Side-chain replacements in a minibinder against an Aspergillus protein

The target is a fungal N-terminal domain-containing protein from Aspergillus.

Target sequence: MSDSTGNMPNYNEILSQISVNLNNALNTFGASSRQYQTVLEILKDCLRRIDRDQDHKPQALDADTLSLAMGFLEIGNTASA

Starting binder, 87 residues: SPESITAAIALIKDLLKLRDYVEEKLEAKLNGDEDAPVDFDEIDEKADELIQRVPEIFQSVDDEDIILIILNKLGSLIIAVGKLKNA

Folding the sequences together gives this model.
Amino acid sequence: MSDSTGNMPNYNEILSQISVNLNNALNTFGASSRQYQTVLEILKDCLRRIDRDQDHKPQALDADTLSLAMGFLEIGNTASA
Amino acid sequence: SPESITAAIALIKDLLKLRDYVEEKLEAKLNGDEDAPVDFDEIDEKADELIQRVPEIFQSVDDEDIILIILNKLGSLIIAVGKLKNA
């Protein structure tokens, strides 16, 4: 009856869509743009949710999906300097 | 909460509205209407305003389907703007 037992978000699909958005935002607005940086904040929020949820309901994350998303984080951190 | 869902629906509607505007400008440009000026700074600013609303909604919305719809419509807007800039 609790949402914690059977209702897990599909973080692989969410991360995949965020990564697509980051790639397109990079090309459309640029790495230093507020648009790209805000989509990057969405990624960071998602990663924090995943980390919190892994303590309670571990989900197998696709390594390629996670690796791609982490690459955009590195680009964003360099550009915000 | 009902307020968070209402805000999510409003954001989705506004994302689609701006995308439709951008796609209309793209269609005009592809049809050879070189006298249809496009204000890219205005489009960038409008996109930024909508994108800034996303993290606030995600903080209060747990529904995976709503999250994916917003991400999908945000993605389609970004693609449309990129196409227009490259047309």

Every structure and every verdict on binding here comes from computation, and none from measurement.

1. We begin with L71W and I78W in the binder's third helix. With these replacements, binding is expected to fall far below that of the starting design. Originally, L71 rests against the target's Q17 and I18, and I78 against its N24, A25 and F29. With the tryptophans, no reliable bound arrangement emerges. Their rings may be too large for these sites, though either could be responsible.

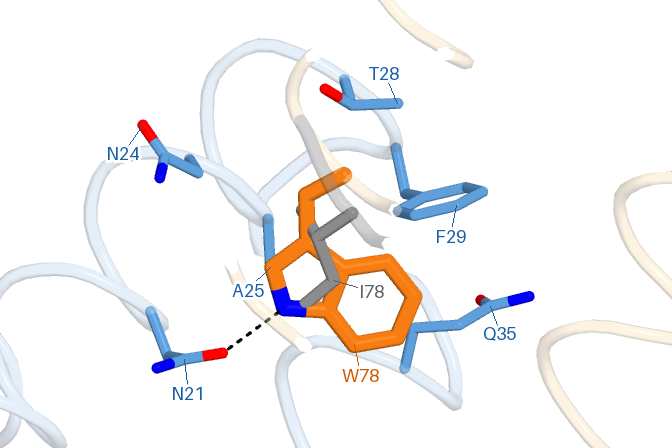
I78W beside target N24, A25 and F29, with the old side chain in gray, the new one in orange and target residues in blue. Each close-up shows one of several predicted models, with close polar atoms joined by dashes; the description keeps to bonds found in a majority of the models.

2. Next, in the binder's second helix, come D44A, P55I and Q59N. What they do to predicted binding is essentially nothing. A44 still touches target F29 and keeps the hydrogen bond to Q35, which uses its backbone and so needs no particular side chain. I55 stays on target T38 while trading I42 for E41, and N59 hydrogen-bonds to target D45. Binder E45 gains a salt bridge to target R34, but binder A47 and I78 leave F29. Gains and losses may cancel, and we keep the starting design.

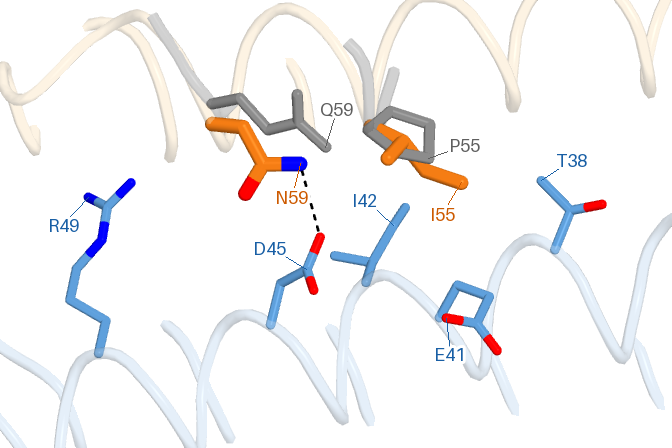
P55I and Q59N near target T38, E41, I42 and D45.

3. The Q59K, L71Y variant shows greatly reduced binding in the prediction. Q59 only grazes target R49, and the lysine finds no lasting partner. Y71 keeps the leucine's contacts and also reaches target I14 and I42, while binder L68 loses target E13. The contacts don't explain so large a drop, although this is another setback involving an aromatic ring at 71.

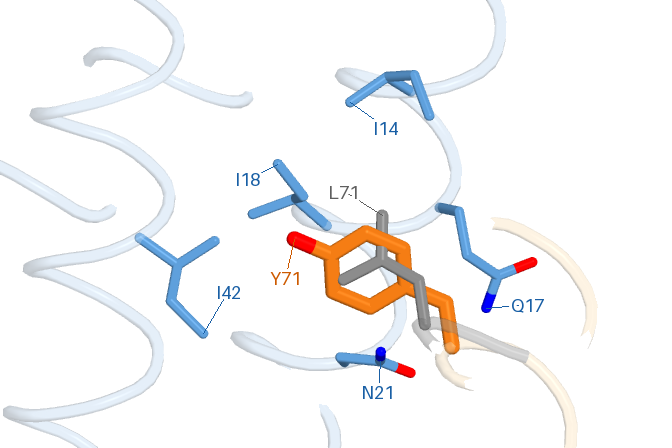
L71Y among target I14, Q17, I18, N21 and I42.

4. The D44E, P55V variant should bind about as well as the starting design, according to the model. E44 preserves the contacts with target F29 and Q35, and V55 covers target T38 and I42 as the proline does. Both binder positions appear to have some latitude, but we keep neither replacement.

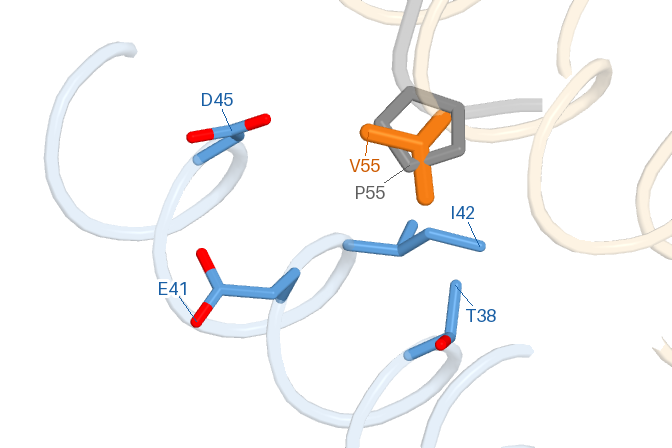
P55V next to target T38 and I42.

5. After I51N, E64Y and I78W, predicted binding is much weaker. In the starting binder, I51 lies against target Q35 and T38, and E64 hydrogen-bonds to the backbone of target N10. The variant has no dependable pose. Asparagine gives up nonpolar surface at 51, tyrosine removes the carboxylate at 64, and tryptophan again adds bulk at 78, so any of them could contribute.

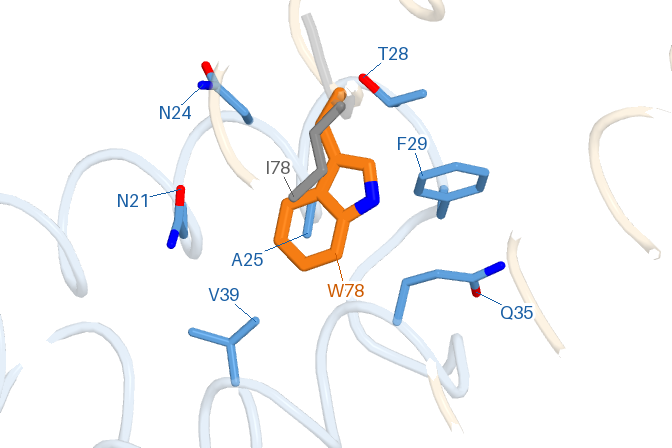
I78W near target N24, A25, T28 and F29.

6. We check Q59W with N72Y in silico, and it looks like a wash. Both original side chains only skim the target. Now W59 lies against target D45, C46 and R49, while Y72 leans on target Q17 and hydrogen-bonds to E13. There seems to be room for large rings here, yet the extra contact brings no predicted benefit, and the starting design stays.

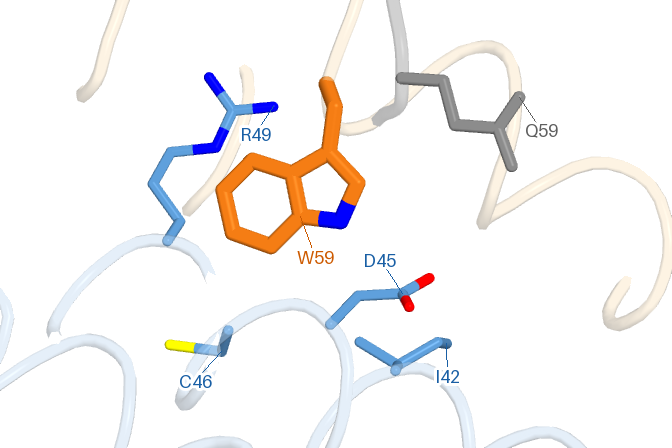
Q59W alongside target D45, C46 and R49.

7. Once we introduce F58L and Q59R, binding is expected to increase over the starting design. L58 stays on target I42, though the backbone hydrogen bond from 58 to target R49 disappears. R59 forms salt bridges with target E41 and D45. A long, positively charged side chain suits these acids, which lie a helical turn apart. That is a plausible source of the gain, but we can't separate it from the leucine, and the earlier lysine made no such bridges. We carry both replacements forward as the best design so far.

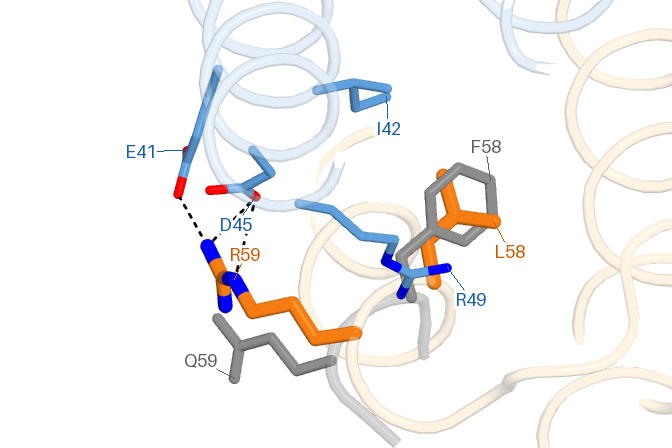
F58L and Q59R facing target E41, I42, D45 and R49.

8. On that design we try L58E, E64L and V81T. Their computed effect is to reduce binding sharply. Beforehand, L58 touches target I42, E64 the loop at P9 and N10, and V81 the pair T28 and F29. The binder now shifts, and none of the new side chains holds a steady contact. The likely trouble is mismatched chemistry: charge or polarity replaces nonpolar packing at 58 and 81, while leucine at 64 cannot supply the glutamate's hydrogen bond.

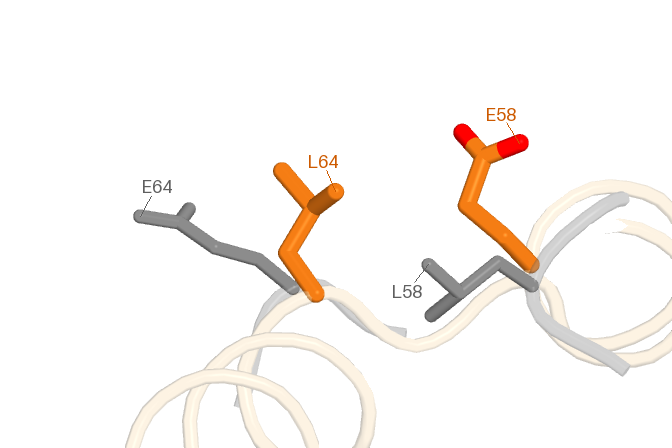
E64L and L58E, with the old binder laid onto the new pose and no target residue near enough to draw.

9. The I51R, L68I, L74F variant shows far poorer predicted binding than the best design so far. There, I51 meets target Q35 and T38, L68 meets E13 and I14, and L74 lightly brushes N21, V39 and I42. The model cannot place the variant with confidence. A long charged group at 51 or a ring at 74 might crowd the interface, and the altered branching at 68 remains a suspect too.

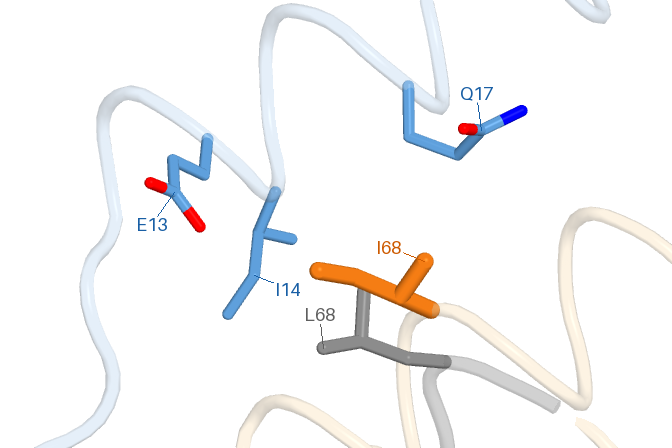
L68I near target E13, I14 and Q17.

10. The L68S, K73T, G75A variant is predicted to bind more tightly than the best design so far. S68 gives up packing on target E13 and I14 for a hydrogen bond to Q17, whose amide suits a hydroxyl partner. Position 73 has no steady target contact before or after. G75 only grazes target N21, whereas A75 hydrogen-bonds to it through the backbone, and alanine generally steadies a helix better than glycine. Binder L74 now settles against N21 and I78 against target T28, while binder E64 no longer sits close to the like charge of target E13. The third helix may be better seated overall. No single replacement can take the credit, and we carry all three forward.

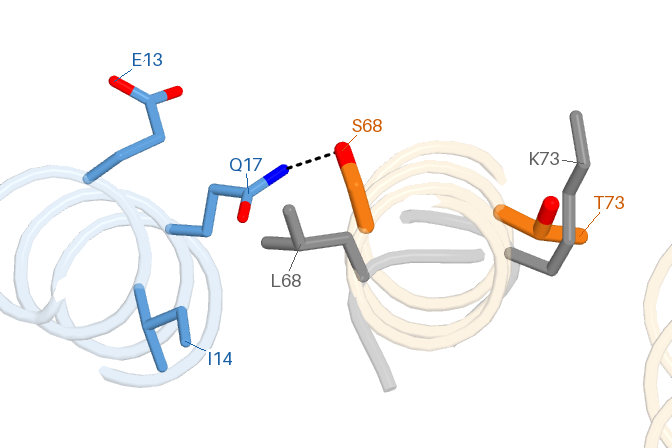
L68S and K73T, shown with target E13, I14 and Q17.

11. With V61Q and S68D, modelled binding is about the same as for the best design so far. In the binder's loop, the backbone at 61 switches its hydrogen bond from target M1 to R49. D68 keeps the bond to target Q17 but brings a negative charge near E13. Position 68 seems to accept either small polar residue, and we stay with V61 and S68.

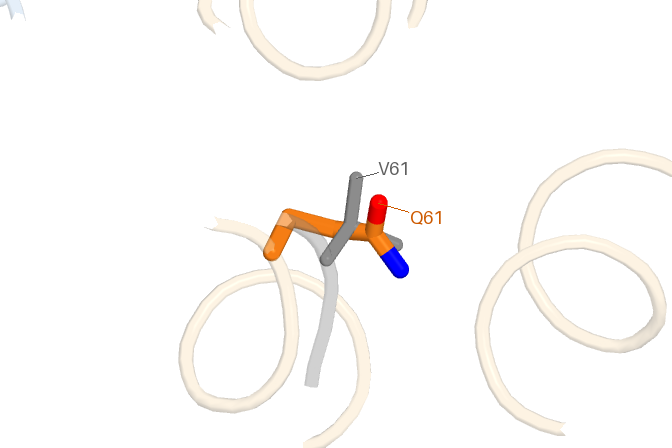
V61Q, with no target residue close enough to appear.

12. We run D62T, L74A and G82A through the prediction, and they look like a major downgrade. Before the change, binder D62 and G82 make only glancing contact with target S2 and T28, respectively, while L74 rests on N21. Afterward there is no trustworthy pose. Shortening L74 could leave a gap, or a methyl group at 82 could crowd T28, but we can't tell which replacement matters.

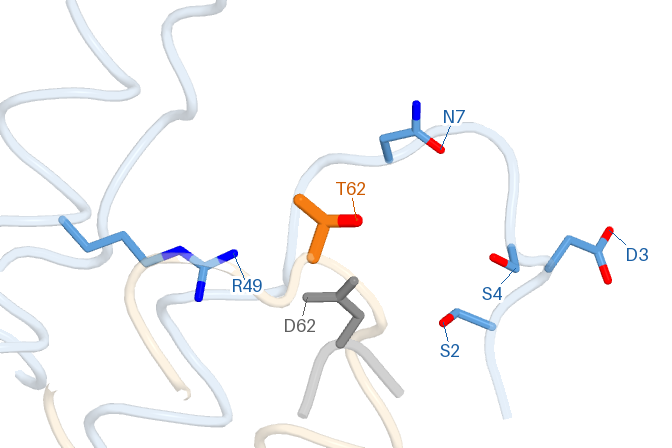
D62T near target S2, D3, S4, N7 and R49.

13. With I51K, L58H and I67V in place, binding is expected to drop well below that of the best design so far. In that design, I51 sits on target Q35 and T38, L58 on I42, and I67 on M1, which also shares a backbone hydrogen bond with L58. No convincing complex forms with the variant. Making 51 and 58 more polar while trimming 67 plausibly weakens this nonpolar packing.

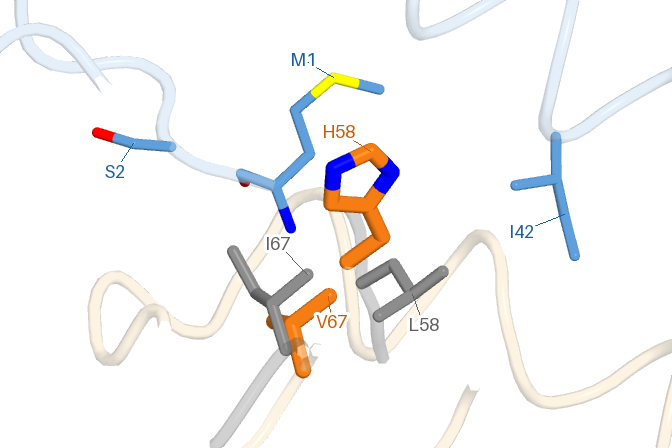
L58H and I67V near target M1, S2 and I42, with the variant laid onto the earlier design's pose.

14. Now take L58R with I67V. What this pair does to computed binding is weaken it greatly. Again the pose is uncertain, this time with binder I51 intact. Arginine may be a poor partner for target I42, as glutamate and histidine may be. But I67V recurs here too, so reduced packing on target M1 is also a possible explanation.

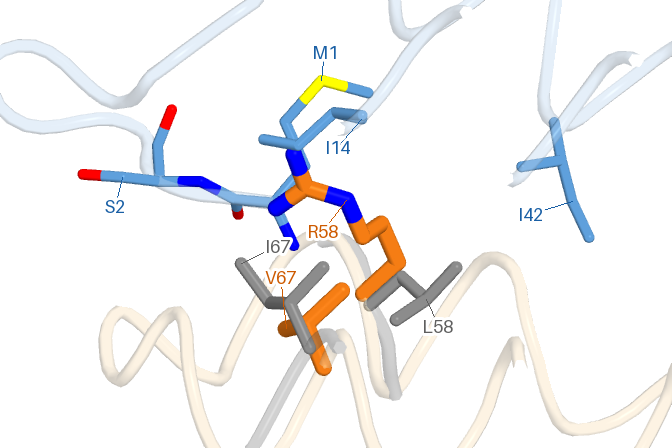
L58R and I67V near target M1, I14 and I42, with the variant superimposed on the earlier design's pose.

15. The D62E, V81L, K85M variant shows a large loss of predicted binding. Position 62 remains marginal, brushing target P9 instead of S2. L81 keeps target F29 but loses T28, and M85 cannot make the lysine's hydrogen bond to the T28 backbone. Binder D44 and A47 also come away from F29. We can infer that a looser hold on this end of the target helix is costly.

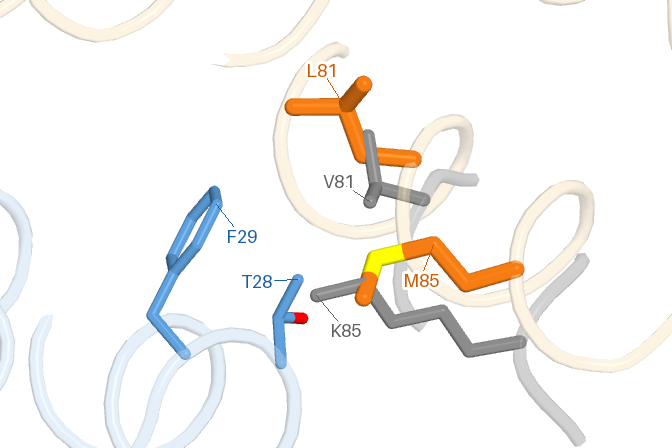
V81L and K85M beside target T28 and F29.

16. The I51S, P55T, E64S variant should bind much more weakly than the best design so far, by the model's estimate. The original I51 and P55 together cover target Q35, T38 and I42, and E64 reaches the N10 backbone. With small hydroxyl-bearing residues in their places, the binder finds no reliable position. Lost nonpolar surface and shorter reach are both reasonable explanations.

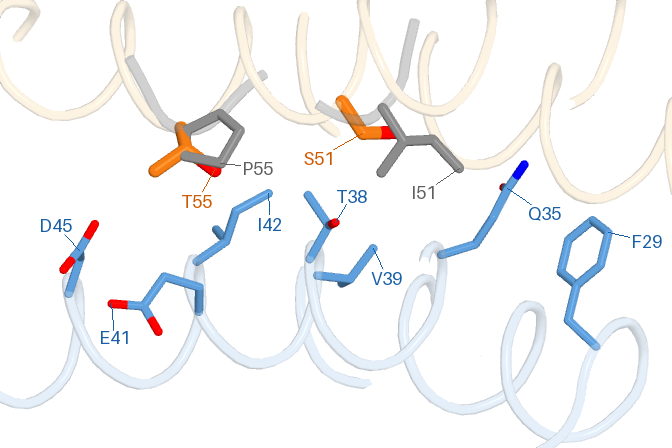
P55T and I51S facing target Q35, T38 and I42.

The best design overall is variant 10, which carries F58L, Q59R, L68S, K73T and G75A. It is predicted to bind far better than the starting design, with a confidently modelled interface.

Final binder: SPESITAAIALIKDLLKLRDYVEEKLEAKLNGDEDAPVDFDEIDEKADELIQRVPEILRSVDDEDIISIILNTLASLIIAVGKLKNA

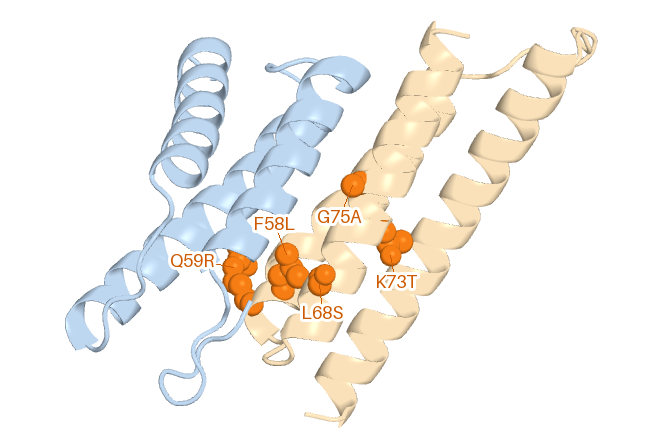
The whole final complex, with the target in pale blue, the binder in pale orange and the side chains that differ from the start as orange spheres.

So what does this target want? On the binder's second helix, the predictions favor nonpolar side chains at 51, 55 and 58 against target Q35, T38 and I42. Charge partners flank that patch: binder D48 for target R34, and binder R59 for target E41 and D45.

On the third helix, they favor aliphatic L71, L74, I78 and V81 along the target from Q17 to F29, with a small polar residue at 68 facing Q17 and alanine at 75 beside N21. Toward the ends, binder E64 and K85 hydrogen-bond to the target backbone at N10 and T28, and I67 rests on target M1.

The predictions argue against aromatic bulk at binder positions 71, 74 and 78, polar or charged residues at 51 and 58, and giving up the hydrogen bonds at 64 and 85. Positions 44, 55 and 72 allow some variety, though added contact alone need not help. Because every variant combines replacements, each preference is an inference about its position.